Tuning a minibinder against an ArsR/SmtB family transcription factor

The starting design is a 93-residue minibinder that lays two helices against an ArsR/SmtB family transcription factor from Niveibacterium.

Target sequence: MNRDDAATVFESLASGIRLDVFRLLVRQGPAGMVAGDLASALDIAPNKLSFHLKSLLHTGLATVEQEGRFQRYRPNIARVAELVTYLTAECCGGRPEACADLLTTPCCPDAPDEIDAHHDAHP

Starting design: GRPRRIRRFLQDLARAISEFFAENGRFDFRRLNRRDIYNILERAAFRFLRRRRRGRGRRRDFDDDDRRDLRILRDFFDVIFEVLEVLRRQARR

Computed backbone of the complex, before any changes:
Amino acid sequence: MNRDDAATVFESLASGIRLDVFRLLVRQGPAGMVAGDLASALDIAPNKLSFHLKSLLHTGLATVEQEGRFQRYRPNIARVAELVTYLTAECCGGRPEACADLLTTPCCPDAPDEIDAHHDAHP
Amino acid sequence: GRPRRIRRFLQDLARAISEFFAENGRFDFRRLNRRDIYNILERAAFRFLRRRRRGRGRRRDFDDDDRRDLRILRDFFDVIFEVLEVLRRQARR
Repeated sequence: MNRDDAATVFESLASGIRLDVFRLLVRQGPAGMVAGDLASALDIAPNKLSFHLKSLLHTGLATVEQEGRFQRYRPNIARVAELVTYLTAECCGGRPEACADLLTTPCCPDAPDEIDAHHDAHP
Repeated sequence: GRPRRIRRFLQDLARAISEFFAENGRFDFRRLNRRDIYNILERAAFRFLRRRRRGRGRRRDFDDDDRRDLRILRDFFDVIFEVLEVLRRQARR
């Protein structure tokens, strides 16, 4: 994830409504939630919810699956993990690869002073 | 513009995370407890506030725009924390 991607994902989540939608999806877990139930749970007009769901789809924060007549939305929590990995890239003494995956690799597996020779630390 | 302000905030957040690890000697995000995560998020919020205050304002209390931004940031951090908890539990198997 580069800087522009990170800004795009953050901006999609930097909305009270989209945060509430995404948080509710995260709390449902892998099962996600159908659009009608999302609208009811958040007390949001269906057309307003649809607009925000499209934003989450376009930024990759949600996926949608058709279940007959209904559309089930699920959170893409890996996308948020990518954002967090981007945000923590500086904590490993400028070795971004050491912090590339927050959840599978320890950040800075060694002392922070070993990383003096690299020159392309990406923030 | 709004995209540039978001990028600057992301830089402030990255620095707050880096400072937390430097002060606390922790380098494994999977071992962070809830208090550590809140400490990081609080530090990032204070850096964001401090940046807005440096506009040479004499006394710079929160205005309504600052309050709105802080509420959005708080909610954003709450979502990130919830996602990290989900992912941490999946990694434990």

On the binder's first helix, I6, F9 and L10 gather around target F10, while L10, L13, A14 and I17 meet target L87. On its third helix, F76 rests against target F10, L13, L19 and L83, and V83 against target V26, I77 and V80. Beside this hydrophobic surface, binder E82 forms salt bridges with target R23 and R27.

The structures and the changes in binding described here all come from a computational model, with nothing measured. Each mutant is compared with the parent, the best design up to that point.

1. What happens with R to L at position 30? Prediction: the mutation is tolerated, and the parent stays. In this binder loop, the arginine lies against target L103, whereas leucine only grazes target L102. Binder L73 and I80 also lose contacts, so neither these nor the arginine's packing seem essential.

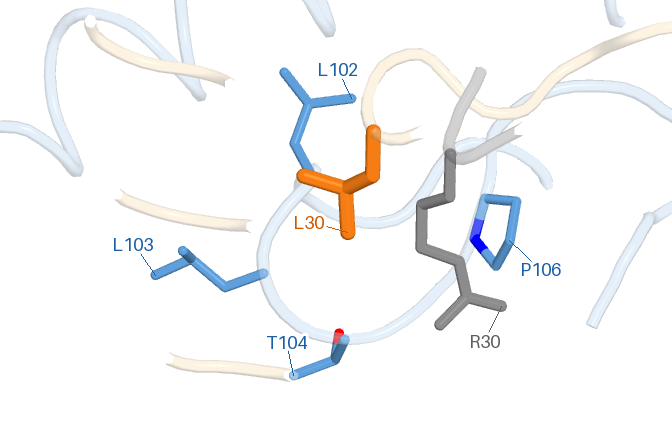
R to L at position 30 near target L102 and L103, with the old side chain in gray, the new one in orange and target residues in blue. Throughout, dashed lines are the polar contacts of just the one model drawn; only those that persist from model to model count as bonds in the text.

2. How does the binder respond to D to I at position 28 together with V to W at position 83? Prediction: the pair impairs binding and is dropped. Binder D28 is a loop residue that just brushes target P106, while V83 nestles among target V26, I77 and V80. The mutant cannot be placed reliably on the target. Tryptophan may be too bulky for the valine's site, but the two mutations are not separated here.

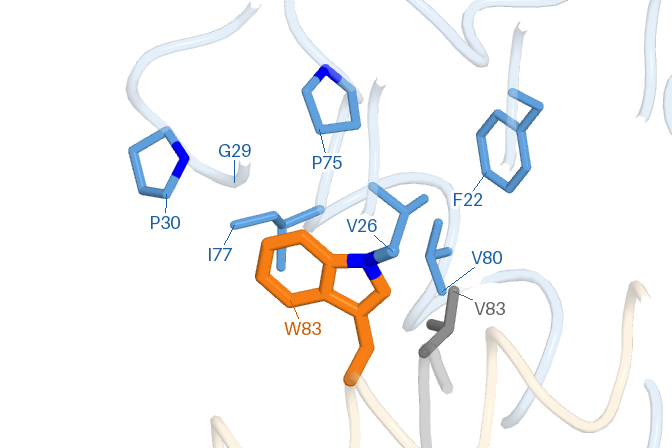
V to W at position 83, with target F22, V26, I77 and V80.

3. What about V to I at position 83 alone? Prediction: this is damaging, so valine stays. Again the model finds no trustworthy arrangement of the complex, leaving no new contacts to inspect. Isoleucine adds just one carbon, which suggests that the space beside target V26, I77 and V80 has little room to spare.

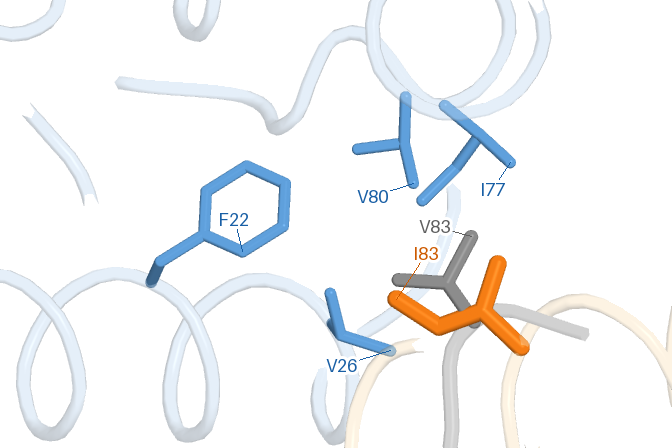
V to I at position 83, among target F22, V26, I77 and V80.

4. What does L to I at position 13 do? Prediction: binding improves greatly, and this mutant becomes the parent. Leucine on the binder's first helix touches target L87; isoleucine keeps that contact and adds target F10. The two side chains are the same size but branch at different points, so the gain plausibly comes from a better fit between these hydrophobic residues. Elsewhere, binder D75 settles against target L19, near the like-charged D20, while binder L73 loses target F10 and binder V83 loses target V26.

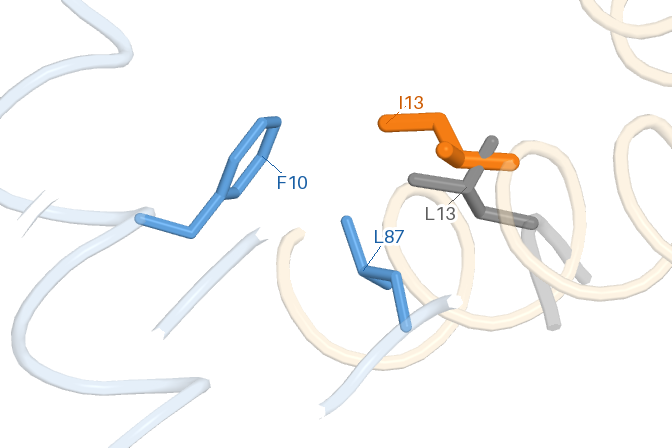
L to I at position 13, beside target F10 and L87.

5. How does A to Y at position 14 fare? Prediction: it is advantageous, and the tyrosine is carried forward. In the parent, this first-helix alanine touches target E90. The tyrosine lies against target L87 instead, the binder shifts, and its F76 gains contact with target L19. A broad ring can cover more hydrophobic surface than a methyl group, which may account for the gain along with the repositioning.

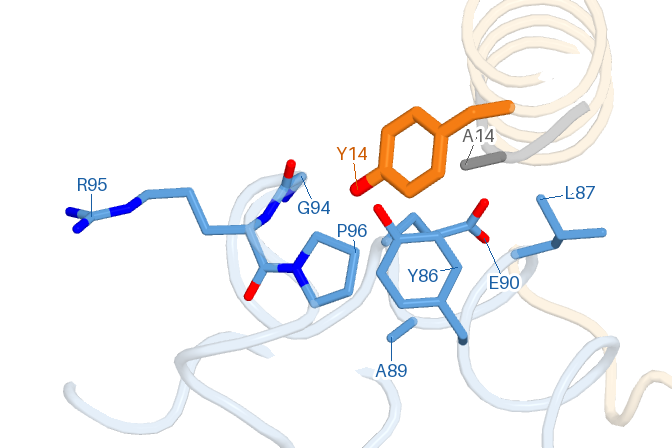
A to Y at position 14, near target Y86, L87 and E90.

6. What follows from Y to V at position 14 plus D to E at position 75? Prediction: the combination destabilizes the complex, and the parent stands. In a shifted pose, valine still reaches target L87 and also touches E90. On the binder's third helix, glutamate loses the aspartate's packing on target L19 and its salt bridge to target R23, yet remains near the negative D20. Keeping the repulsion without the attraction could be costly, as could removing the ring, and either mutation may be responsible.

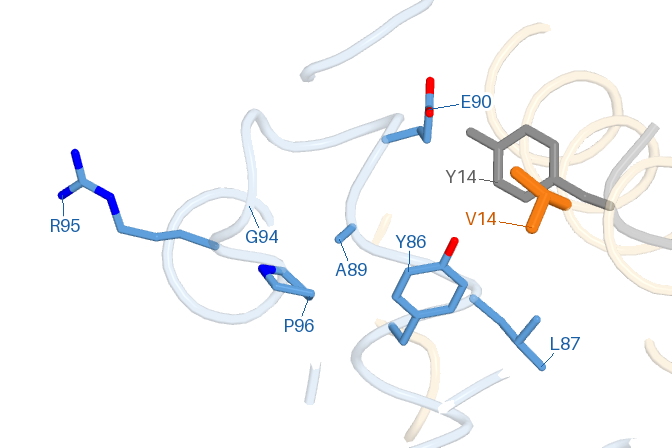
Y to V at position 14, near target Y86, L87 and E90.

7. What is the effect of I to Y at position 72? Prediction: binding is severely impaired, and isoleucine is retained. The isoleucine, on the binder's third helix, rests on target A14 and S15. Tyrosine reaches target F10, L13, A14 and L19 and hydrogen bonds to the F10 backbone. But the binder moves, and its F76 loses target L13 and L19. The new ring appears to compete for the surface F76 already covers, so a residue can gain contacts at the expense of the whole interface.

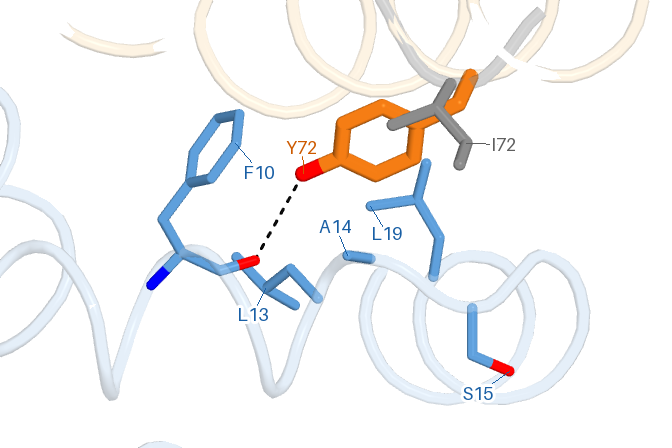
I to Y at position 72 by target F10, L13, A14 and L19, with the old binder laid onto the new pose.

8. Does R to M at position 2 change anything? Prediction: binding is essentially unchanged, so the parent is kept. Near the binder's N-terminus, a salt bridge to target E11 gives way to methionine packing on target A7. The pose shifts, and binder F76 slips off target L87. Exposed salt bridges often contribute little, which may be why a small hydrophobic contact can stand in for this one.

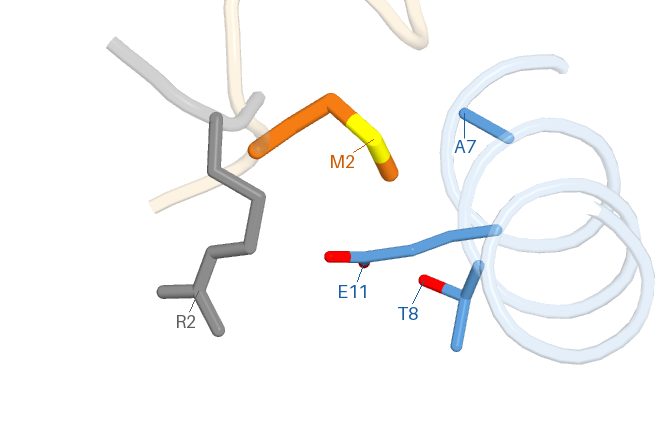
R to M at position 2 by target A7, T8 and E11, with the old binder overlaid on the new pose.

9. Where does I to V at position 17 lead? Prediction: the mutation is tolerated but not adopted. Isoleucine on the binder's first helix spans target L87 and T88, and the shorter valine reaches only T88. As the binder adjusts, its Y14 packs on target E90 and hydrogen bonds to that residue's backbone, perhaps making up for the loss.

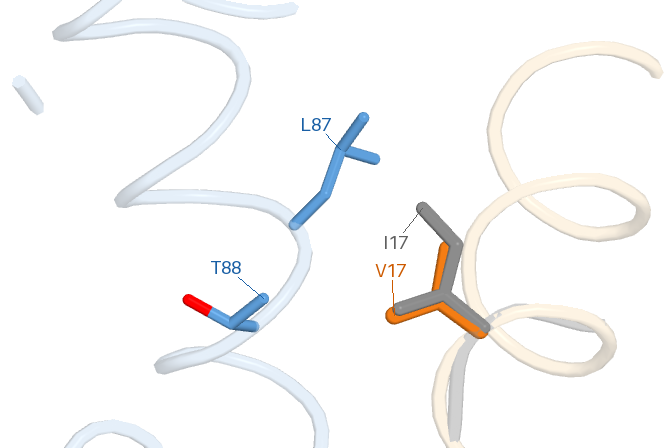
I to V at position 17 by target L87 and T88, with the old binder laid onto the new pose.

10. What comes of F to W at position 21 with I to M at position 72? Prediction: together they are strongly damaging, and neither is kept. On the binder's first helix, tryptophan leaves the phenylalanine's partner, target T88, for target C91 and C107. Methionine holds target A14 but lets go of S15. In the shifted complex, binder F29 loses target T88 and binder F76 loses target L19, though binder Y14 and F27 gain contacts. The larger ring or the more flexible methionine could be unsettling the fit; this mutant cannot tell us which.

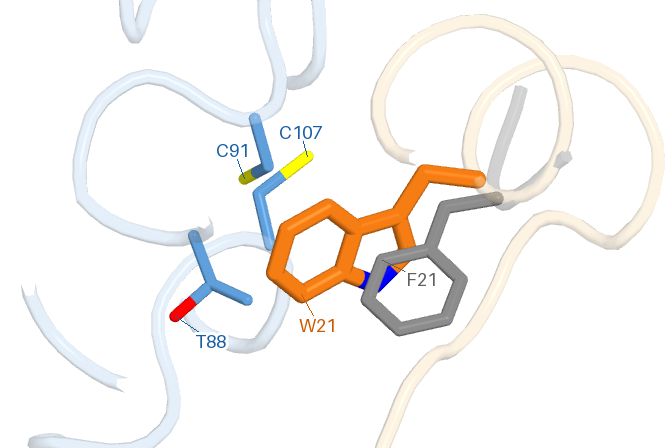
F to W at position 21 by target T88, C91 and C107, with the old binder superimposed on the new pose.

11. How about R to F at position 2 and R to K at position 26? Prediction: the pair is neutral for binding, and the parent remains. Like methionine, phenylalanine trades the salt bridge with target E11 for packing on target A7, and binder F76 again loses target L87 as the pose shifts. Binder R26, in a loop, only skims target E90, and lysine finds no lasting partner, so there seems little to lose there.

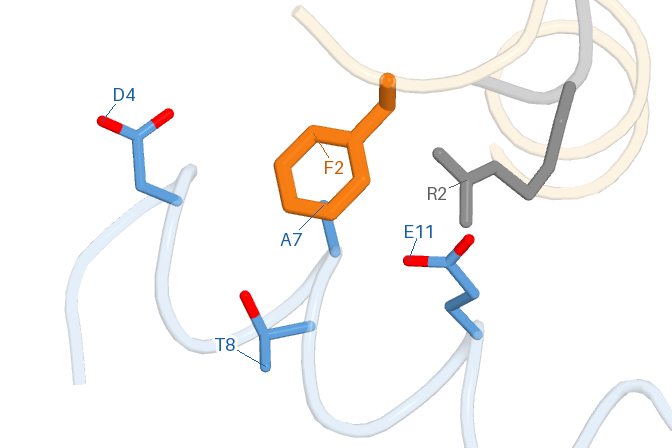
R to F at position 2 by target A7 and E11, with the old binder laid onto the new pose.

12. What does S to F at position 18 bring? Prediction: it is tolerated, with no gain to carry forward. The parent's serine, on the first helix, hardly meets target E90, while phenylalanine packs against target C99 and C107. The binder shifts and its F76 loses target L19, so new packing at the edge may be offset by poorer packing at the center.

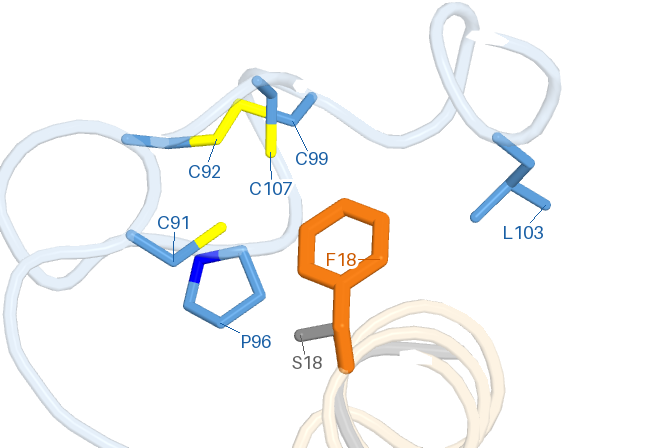
S to F at position 18 by target C99 and C107, with the old binder overlaid on the new pose.

13. How does the complex take D to Y at position 75? Prediction: it is destabilized, and aspartate stays. Tyrosine removes the like-charge pairing with target D20, packs on target L19, D20 and R23, and hydrogen bonds to the latter two. However, the binder shifts, both its D75 and D78 salt bridges to target R23 disappear, and its F76 loses target L19 and L87. Binder V83 regains target V26, but the lost charge pairing and central packing probably matter more.

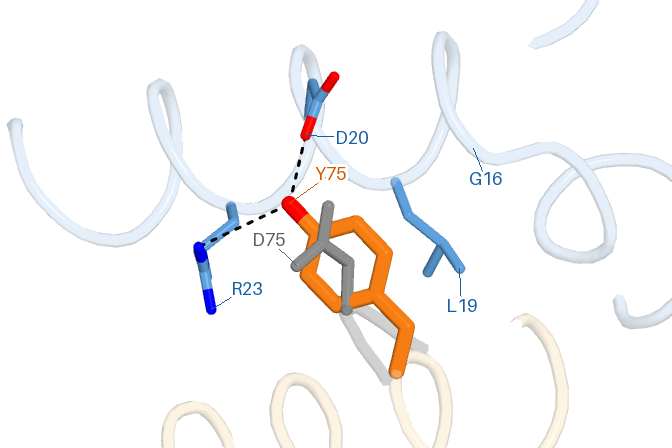
D to Y at position 75, facing target L19, D20 and R23.

14. What results from E to K at position 82? Prediction: the charge reversal impairs binding and is discarded. This glutamate on the binder's third helix packs on target R23 and forms a salt bridge with target R27. Lysine does neither and makes only glancing contact with target V26. The pose also shifts, but the simplest reading is that a positive side chain suits two neighboring arginines poorly.

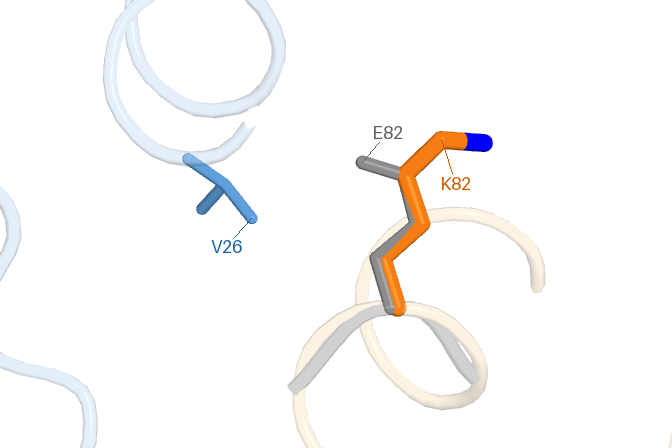
E to K at position 82 near target V26, with the old binder laid onto the new pose.

15. What happens with R to H at position 2 alongside F to E at position 27? Prediction: the pair stabilizes the complex, making this mutant the new parent. Histidine gives up the salt bridge to target E11, packs on target A7 and T8, and hydrogen bonds to the backbone of target D4. Binder P3 now rests on target E11. Binder loop position 27 has no consistent target contact before or after. Histidine's hydrogen bond, which methionine and phenylalanine do not make, is a plausible contributor, but an indirect effect of the glutamate cannot be excluded.

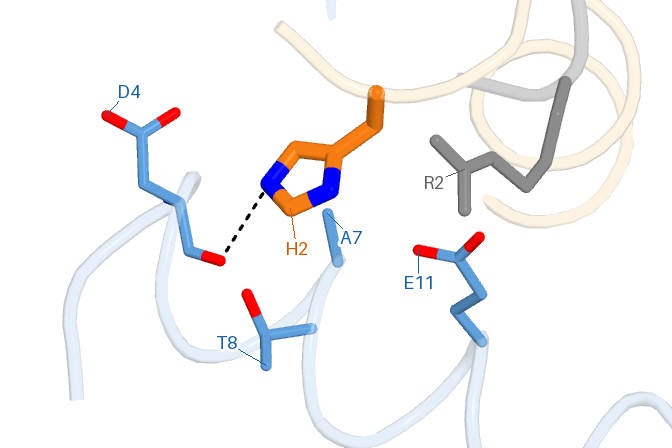
R to H at position 2 by target D4, A7, T8 and E11, with the old binder superimposed on the new pose.

16. What does Q in place of arginine do, that is, R to Q at position 8? Prediction: binding stays about level, and the parent is kept. The arginine on the binder's first helix leans on target I115, while glutamine has no persistent partner. This contact near the target's C-terminus appears dispensable.

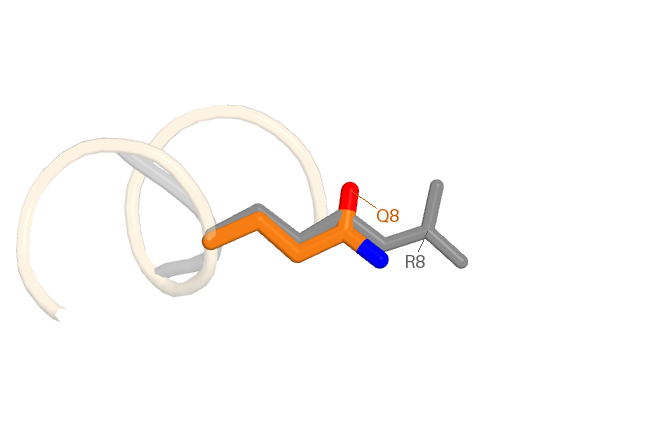
R to Q at position 8, with no target residue close enough to be drawn.

The best design overall is mutant 15, which carries L to I at position 13, A to Y at position 14, R to H at position 2 and F to E at position 27. Its interface is modelled with confidence, and it is predicted to bind far better than the starting design.

Final design: GHPRRIRRFLQDIYRAISEFFAENGREDFRRLNRRDIYNILERAAFRFLRRRRRGRGRRRDFDDDDRRDLRILRDFFDVIFEVLEVLRRQARR

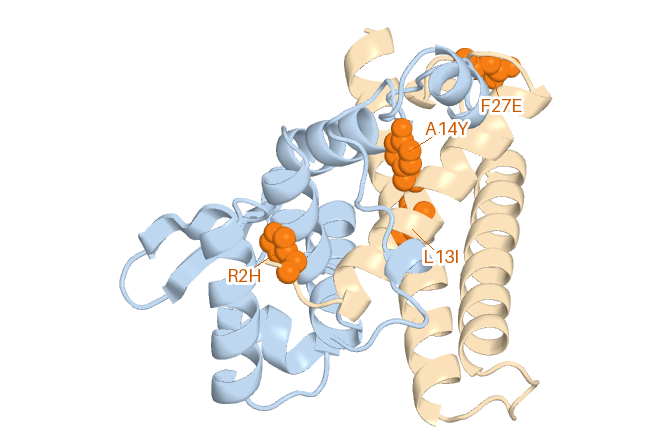
The final complex, with the target in pale blue, the binder in pale orange and side chains that differ from the start as orange spheres.

So what does this target want? The predictions favor well-fitted hydrophobic cover of target F10 and L87. On the binder, that means isoleucine over leucine at position 13, tyrosine over alanine at 14, and room for F76 to span target F10, L13, L19, L83 and L87. They also favor compact side chains on the third helix, with I72 against target A14 and S15, and V83 against target I77 and V80. Facing target R23 and R27, they favor acidic binder residues: D75, D78 and E82. Binder H2 and E27 are supported only as a pair, while binder positions 8, 17, 18, 26 and 30 accept the replacements tried.

The predictions argue against enlarging binder V83, putting tyrosine at 72 or 75, combining W21 with M72 or V14 with E75, and reversing the charge at 82. Extra contacts at one position are worth little if they pull the binder's central side chains away from the target.